The starting design is an antibody Fv set against a ubiquitin-like domain-containing protein from Bacteroidota.

Target: MKKEKITIKVLIENDRIYVDDYNANQKVQVIVNKTLANLNITAEGRELRHEDGEPITDFSKTIEEANIQDGECLRFVKKSTKPDRDKGFA

Starting design: VH: QVQLQESGAELMKPGASVKLSCKTSGYSLTNIVLEWLKQRPGHGLEWVGEIFPKDDDTKYNEKFKGRATFTADTSSNMAYMQLSSLTTEDSAIYYCARQVYDYAGAFDYWGQGTSVTVSS VL: DIVMTQSPSSLSVSAGEKVTLSCKSSQSLQQKYDGKNYLAWYQQKPGQAPKLLIYGASTRASGVPDRFTGSGSGTDFTLTISSVQAEDLAVYYCQNTLITPRTFGAGTKLELK

Predicted starting complex, target first:
């Protein structure tokens, strides 16, 4: 049975953290919007990543579609300024 | 300056629905979490739930699930709570309040409260 | 749901006395990643809305006098009023601010002799 409420944490690069509960059918954008509002910070120059460092780039996906797990601590970090030619090196 | 202004007192019959309003000023309603509270004489404070208007993200106390509905009109800085299927147990003062931005969950500004009386 | 237990339910003290109010939670209010305690204290005077006194267990809200001190961690929290004044007559509530539902204690009523 799918869990209706999951806990997601967002760690900002300098150890600030926002923790909240969400439904797996909500968009990732909700996590980002609530984190930014609660910590009074902006998205400019930042990107969202999974706990393992994998980027989350499509905020219109649901939490389930983005494969975000209950209890996961996402990272909200400064974007790299390197040219795009480096993003394929995985 | 931050202010929350609530609607006036309501006299209701059992089984009816009531819609309470909360007008915010001094900040954008869109980017805050707005809280709804109930206070009955002798029962202290009870959390009804909250809304994040930007995403229409709502959370309800299970005690009110299915009877309480939160909405917001960000263009007018108005938030609303509708409570249906009223009983005498719903007679209370209802508050709206705002979360503190720097520390999650605490409520730094409160409305003056709306008295709801449900009697047959 | 986190149950918040306050004690005493009421107390009567003389002006100038030190007062200690207890709040206990059924689960830890300390957030694992930041080590902070998500506990708030409110003051409610008759006929008024509650007013935030303390958040994060120990941080005074803007305009709150220094005589109010919040302390404690985990499941055990204390609000101390170092020298009670007439305007401190109120009911004091503690609140879980860690998770929803954002539950309150039953309150402690402070009266002056």
């Amino acid at each position: 049975m799918k869990k209706e409420k999951i806990t997601i944490k967002v760690l900002i690069e300098n150890d600030r953290i926002y923790v909240d509960d969400y439904n797996a059918n909500q968009k990732v954008q909700v996590i980002v919007n609530k984190t930014l509002a609660n910590l009074n910070i902006t998205a400019e120059g930042r990107e969202l990543r999974h706990e393992d460092g994998e980027p989350i780039t499509d905020f219109s996906k649901t939490i389930e579609e983005a494969n975000i797990q209950d209890g996961e601590c996402l990272r909200f970090v400064k974007k790299s300024t390197k040219p795009d030619r480096d993003k394929g090196f995985a | 300056q931050v202010q929350l202004q609530e609607s006036g007192a309501e006299l209701m019959k059992p089984g009816a629905s009531v819609k309470l309003s909360c007008k915010t000023s001094g900040y954008s309603l869109t980017n805050i979490v707005l809280e709804w509270l109930k206070q009955r004489p002798g029962h202290g404070l009870e959390w009804v739930g909250e809304i994040f208007p930007k995403d229409d993200d709502t959370k309800y106390n299970e005690k009110f699930k299915g009877r309480a509905t939160f909405t917001a009109d960000t263009s007018s800085n108005m938030a609303y709570m509708q409570l249906s299927s009223l009983t005498t147990e719903d007679s209370a003062i209802y508050y709206c309040a705002r979360q503190v931005y720097d520390y999650a969950g605490a409520f730094d500004y409160w409305g003056q409260g709306t008295s709801v009386t449900v009697s047959s | 749901d986190i149950v918040m237990t306050q004690s005493p339910s009421s107390l009567s003290v003389s002006a100038g006395e030190k007062v200690t109010l207890s709040c206990k939670s059924s689960q830890s209010l300390q957030q694992k990643y930041d080590g902070k305690n998500y506990l708030a204290w409110y003051q409610q005077k008759p006929g008024q809305a509650p007013k935030l006194l303390i958040y994060g267990a120990s941080t005074r809200a803007s305009g709150v006098p220094d005589r109010f001190t919040g302390s404690g961690s985990g499941t055990d929290f204390t609000l101390t009023i170092s020298s009670v004044q007439a305007e401190d007559l109120a009911v004091y509530y503690c609140q879980n601010t860690l998770i929803t539902p954002r539950t309150f204690g039953a309150g402690t009523k402070l009266e002056l002799k």

With residues numbered sequentially along each chain, two loops supply the main contacts. In CDR-H2, VH Phe52, Lys54, Asp55 and Asp57 meet the target helix carrying Val30, Asn33, Lys34 and Ala37, while VH Lys59 reaches a strand at target Asp20. In CDR-L1, VL Gln31, Tyr33 and Asp34 lie against the target's strands around Ile17. The structures are modelled, so read every binding effect here as a prediction rather than a measurement.

## VH N31L and VL Y33G

Are VH N31L and VL Y33G tolerated without loss of affinity? No, predicted affinity falls sharply. VH Asn31 only grazes target Ala37, whereas VL Tyr33 rests against target Lys9, Ile17 and Cys73. The variant has no reliable pose. Losing the ring is a plausible cause, but the two effects cannot be separated.

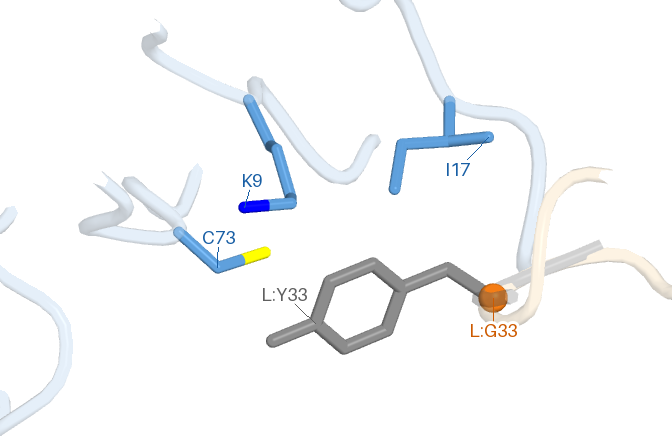
VL Y33G on the earlier pose, with the old side chain gray, the new residue orange and target Lys9, Ile17 and Cys73 blue. In every panel, a dashed line is a polar contact in that particular model; the text counts only contacts that most of the models share.

## VH D56G

Does VH D56G favour binding or disfavour it? It strongly disfavours predicted binding. VH Asp56 has no lasting target contact, so contacts cannot explain why the variant's placement becomes uncertain. Glycine may loosen the loop that positions VH Asp55 and Asp57.

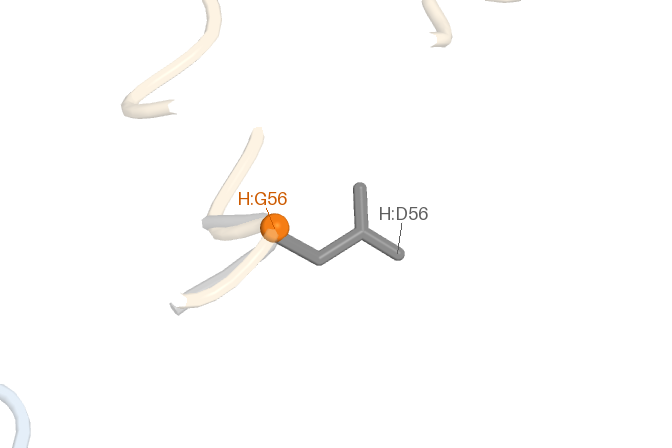
VH D56G on the earlier pose, with no target residue near enough to draw.

## VH V33D and F52H

Should VH V33D and F52H go into affinity maturation? No, they are predicted to undermine binding badly. VH Val33 brushes target Lys34, and VH Phe52 covers target Asn33, Lys34 and Ala37. With both replaced, no convincing complex forms, perhaps because of the smaller polar ring, the added charge or both.

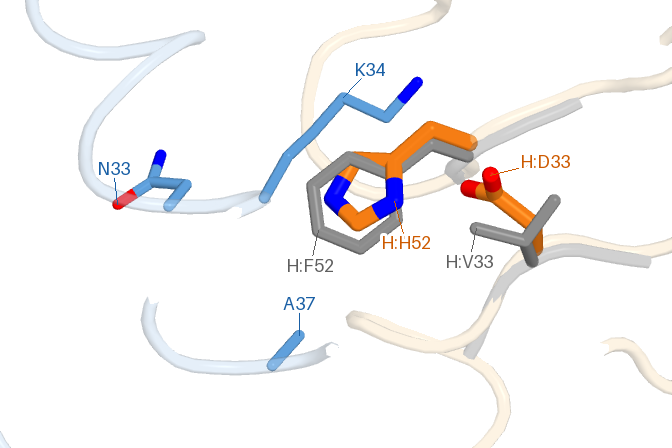
VH V33D and F52H on the earlier pose, beside target Asn33, Lys34 and Ala37.

## VH D55Y

Would dropping VH D55Y mean missing a better binder? No, modelled binding declines steeply. VH Asp55 sits against target Val30 and Asn33 and hydrogen-bonds to the latter. Tyrosine leaves the pose unresolved, and may be too bulky for this spot on the helix.

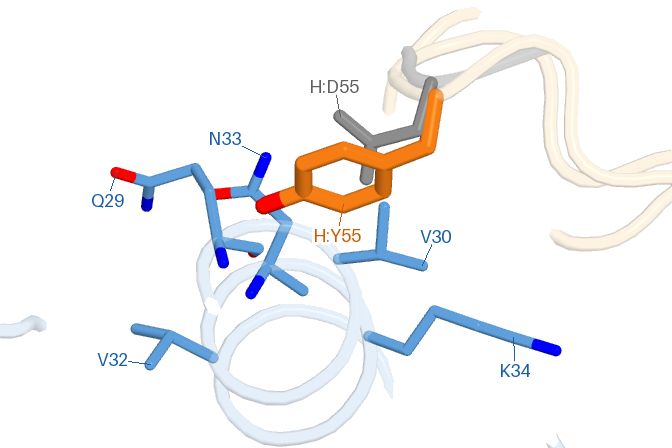
VH D55Y on the earlier pose, near target Val30, Asn33 and Lys34.

## VH K59Y

Is VH K59Y tolerated? No, predicted affinity drops. VH Lys59 forms a salt bridge with target Asp20 and a hydrogen bond to the backbone of target Asp21, though it also lies near the like charge of target Lys34. The tyrosine variant cannot be placed reliably, suggesting that those bonds outweigh the repulsion.

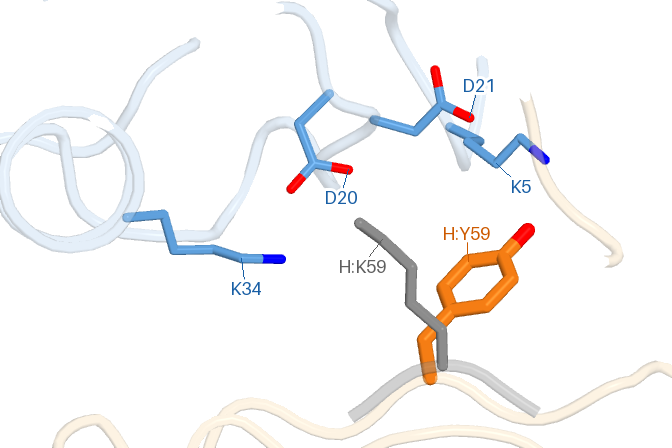
VH K59Y on the earlier pose, near target Lys5, Asp20, Asp21 and Lys34.

## VH F52D and VL D34G

Do VH F52D and VL D34G favour binding? They heavily disfavour it in the prediction. One puts a charge where a ring covers the target helix, and the other removes a side chain touching target Ile17. No dependable pose emerges, and either mutation could be responsible.

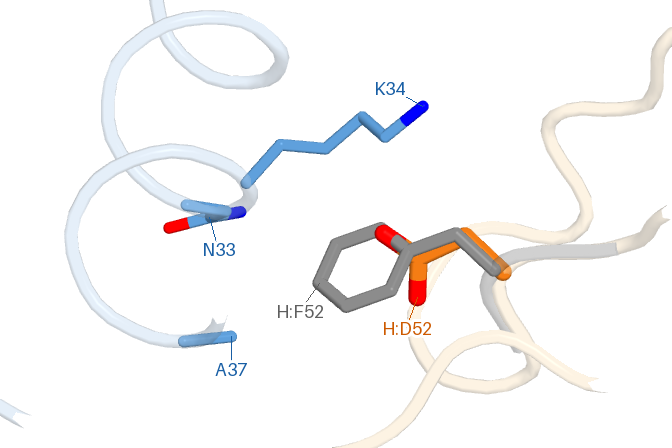
VH F52D on the earlier pose, facing target Asn33, Lys34 and Ala37.

## VH F52G

Should VH F52G go forward? No, it is expected to weaken binding greatly. Glycine has no side chain to lay across target Asn33, Lys34 and Ala37, and the binding position becomes unclear. This single mutation suggests that the ring's broad nonpolar face anchors the loop on the helix.

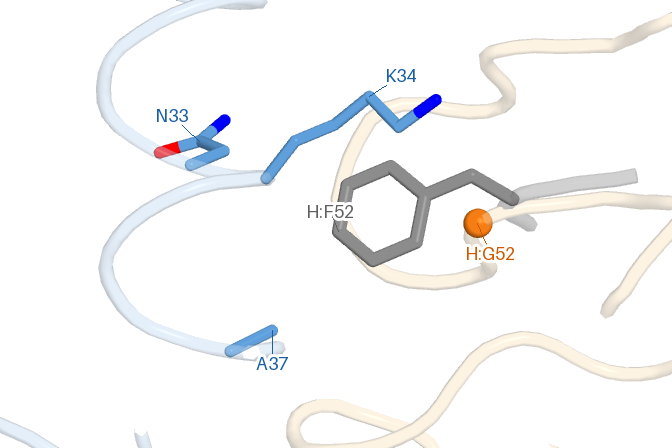
VH F52G beside target Asn33, Lys34 and Ala37.

## VH N31G and Y101H

Would leaving out VH N31G and Y101H cost us a better binder? No, computed binding declines. VH Gly31 skims target Ala37 just as asparagine does. VH His101 settles against target Asn38 and Leu39, where tyrosine only brushes target Ala37 and Asn38. That closer contact does not explain the decline.

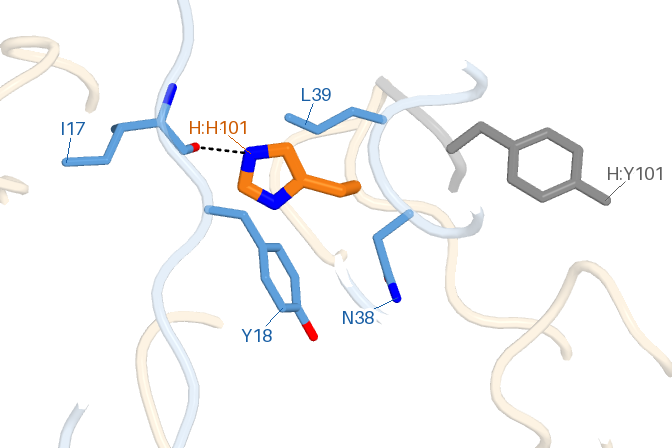
VH Y101H near target Ile17, Tyr18, Asn38 and Leu39, with the old binder laid onto the new pose.

## VH Y101K and A104D

Can the design take VH Y101K and A104D without losing affinity? No, the predicted loss is large. VH Tyr101 lightly touches target Ala37 and Asn38, as VH Ala104 does target Tyr18 and Asn38. The variant finds no clear pose, possibly because these uncharged neighbours poorly repay two charged groups for shedding water.

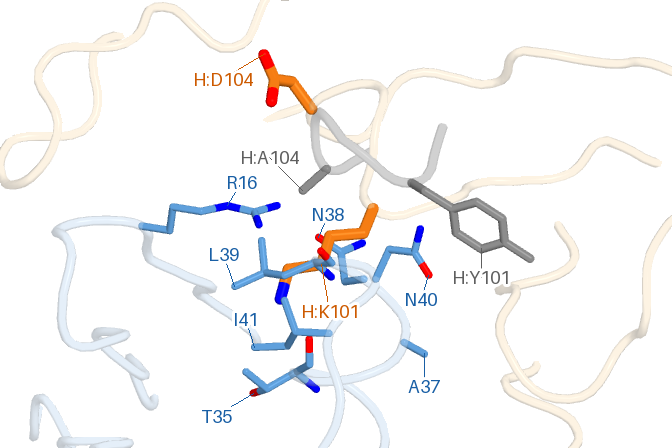
VH Y101K and A104D on the earlier pose, near target Arg16, Ala37, Asn38 and Leu39.

## VL Y33R and Y38L

Do VL Y33R and Y38L help binding or hinder it? They hinder modelled binding severely. Both tyrosines touch target Ile17, VL Tyr38 only faintly, and without them the placement is uncertain. Arginine might repel target Lys9, or the lost aromatic surface might matter more.

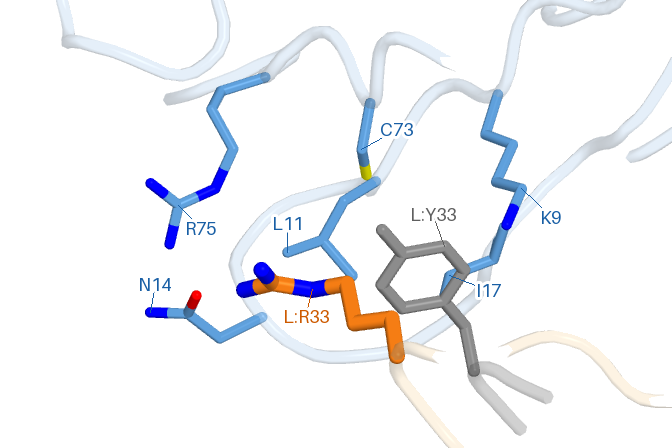
VL Y33R among target residues including Lys9, Ile17, Cys73 and Arg75.

## VL D34G

Does VL D34G belong in affinity maturation? No, predicted binding is far weaker. Glycine removes the side chain resting on target Ile17 and may also loosen CDR-L1, leaving no trustworthy pose. This mutation alone could account for its earlier result with VH F52D.

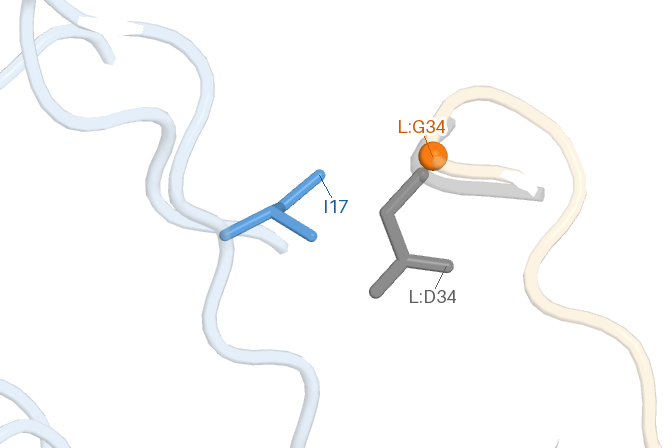
VL D34G on the earlier pose, next to target Ile17.

## VH F52M and K54R

Would discarding VH F52M and K54R mean missing a better binder? No, expected binding falls a long way. Both original residues meet target Asn33, with the ring also covering target Lys34 and Ala37. Although the replacements preserve nonpolar character and positive charge, the complex is poorly defined, so shape may matter at one or both positions.

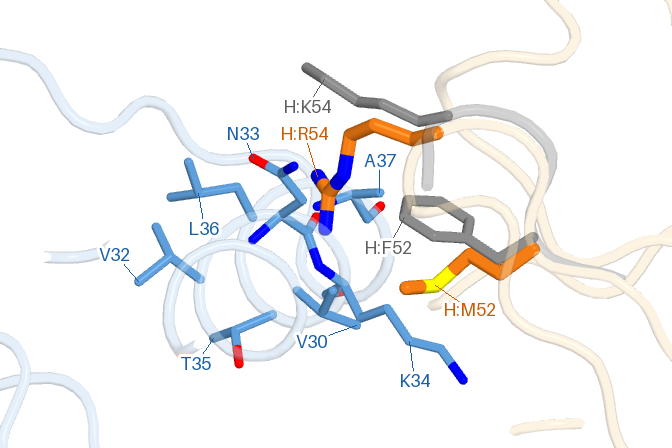
VH F52M and K54R on the earlier pose, near target Val30, Asn33, Lys34 and Ala37.

## VH A106S

Is VH A106S tolerated without loss of affinity? Yes, and predicted affinity even improves. Neither alanine nor serine keeps contact with the target, so contacts offer no explanation, though the hydroxyl might help organise CDR-H3. This variant replaces the starting design as the best design so far.

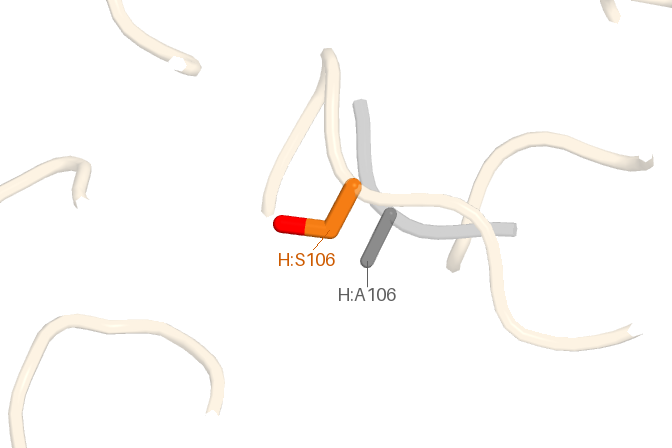
VH A106S, with no target residue near enough to draw.

## VH D55Q

Does VH D55Q favour binding or disfavour it? It strongly disfavours predicted binding relative to the best design so far. Glutamine still touches target Val30 and Asn33 but loses the hydrogen bond, which may need aspartate's shorter reach or its charge.

Elsewhere, VH Tyr101 gains hydrogen bonds to the backbone of target Ile17 and Val19 and contact with target Tyr18. VH Asp102 loses its backbone bond to target Asn38, VH Ala104 leaves target Tyr18, and VL Gln31 leaves target Lys9. These shifts may contribute too.

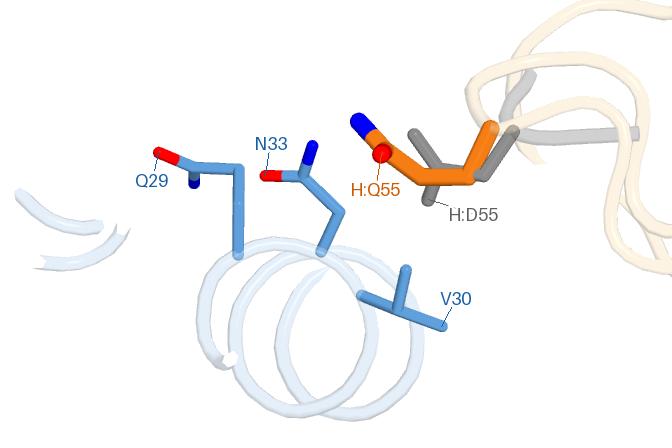
VH D55Q beside target Gln29, Val30 and Asn33.

## VH L29I and D102Q

Should VH L29I and D102Q go into affinity maturation? Yes, they are predicted to boost binding, and both join VH A106S. VH position 29 has no persistent target contact before or after. VH Gln102 has none either, giving up aspartate's salt bridge to target Arg16 and backbone hydrogen bond to target Asn38.

VH Tyr101, however, gains a hydrogen bond to the backbone of target Ile17 and nestles against target Tyr18 and Leu39. That may outweigh the losses, which also include VH Ala104 on target Tyr18, VL Gln31 on target Lys9 and VL Thr100's hydrogen bond to target Asp21. Neither mutation can be credited alone.

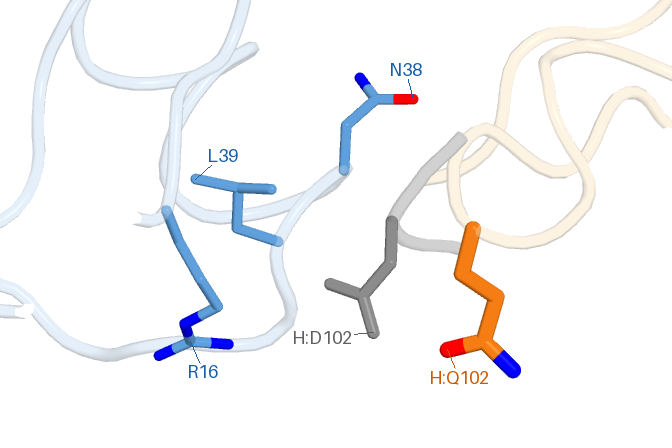
VH D102Q with target Arg16, Asn38 and Leu39.

## VH Q99F

Would dropping VH Q99F mean missing a better binder? Yes, it is predicted to bind better, so it joins the best design so far. Both residues only graze target Asn38, leaving the gain unexplained by contacts. The ring may support CDR-H3 from within the antibody.

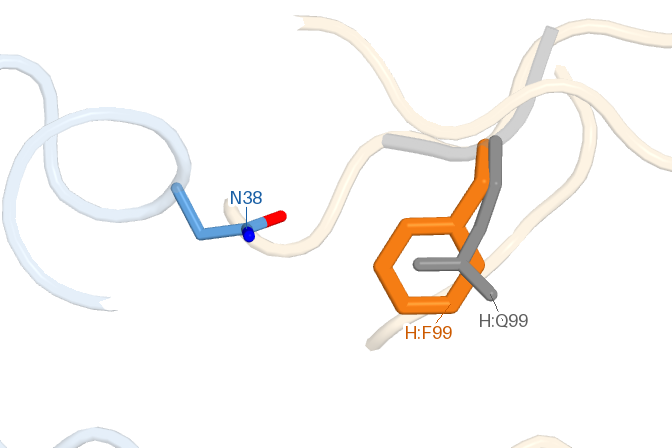
VH Q99F near target Asn38.

## VH D55W and Y101W

Are VH D55W and Y101W tolerated? No, computed affinity drops sharply. VH Asp55 hydrogen-bonds to target Asn33, while VH Tyr101 bonds to the backbone of target Ile17 and Val19 and fits against target Tyr18, Asn38 and Leu39. With two tryptophans, no reliable pose remains, and either large ring could crowd its site.

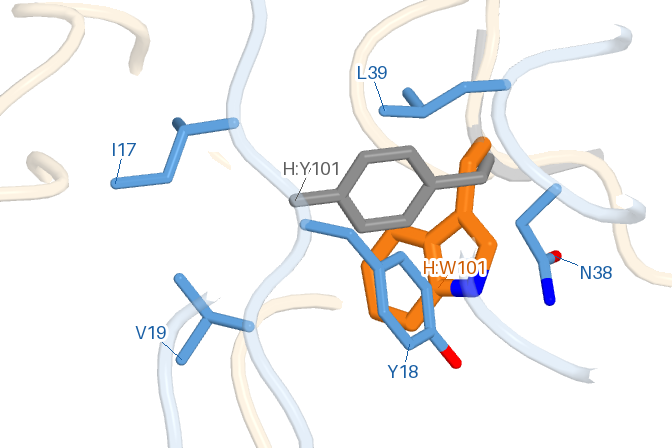
VH Y101W on the earlier pose, among target Ile17, Tyr18, Val19, Asn38 and Leu39.

## What this target wants

The best design overall carries VH L29I, Q99F, D102Q and A106S. Its interface is modelled with confidence, and it is predicted to bind far better than the start.

Final design: VH: QVQLQESGAELMKPGASVKLSCKTSGYSITNIVLEWLKQRPGHGLEWVGEIFPKDDDTKYNEKFKGRATFTADTSSNMAYMQLSSLTTEDSAIYYCARFVYQYAGSFDYWGQGTSVTVSS VL: DIVMTQSPSSLSVSAGEKVTLSCKSSQSLQQKYDGKNYLAWYQQKPGQAPKLLIYGASTRASGVPDRFTGSGSGTDFTLTISSVQAEDLAVYYCQNTLITPRTFGAGTKLELK

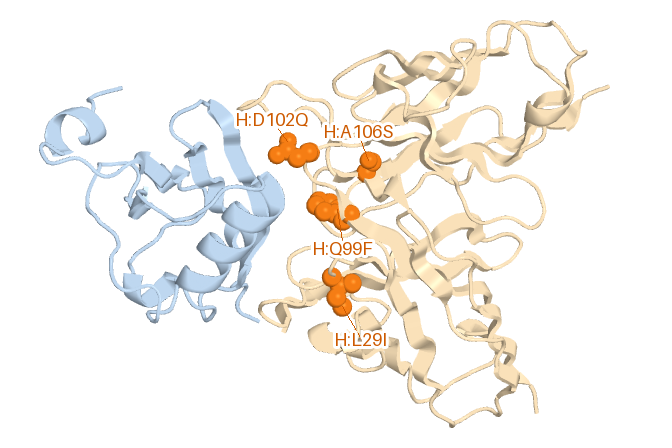
The final complex, with the target pale blue, the binder pale orange and side chains that differ from the start as orange spheres.

On the target helix, the predictions favour a nonpolar aromatic ring at VH Phe52 and a short hydrogen-bond acceptor at VH Asp55. They also favour a positive VH Lys59 opposite target Asp20. VH Asp57, never varied, hydrogen-bonds to target Gln26 and pairs with target Lys34, while VH Asn31 and Lys54 add contacts along the helix.

On the strands, the favoured design keeps VL Tyr33 and Asp34 against target Ile17, and VL Gln31 against target Val19. VH Tyr101 spans strand and helix by combining packing with hydrogen bonds. Both tyrosines seem worth keeping, though each is changed only in paired mutations.

The predictions argue against glycine at VH 52, VH 56 or VL 34, larger side chains at VH 55, and the tested pair of charges at VH 101 and 104. They favour preserving the main contacts and tuning the residues around them, especially in CDR-H3, where even a salt bridge may be worth trading for a better-seated VH Tyr101.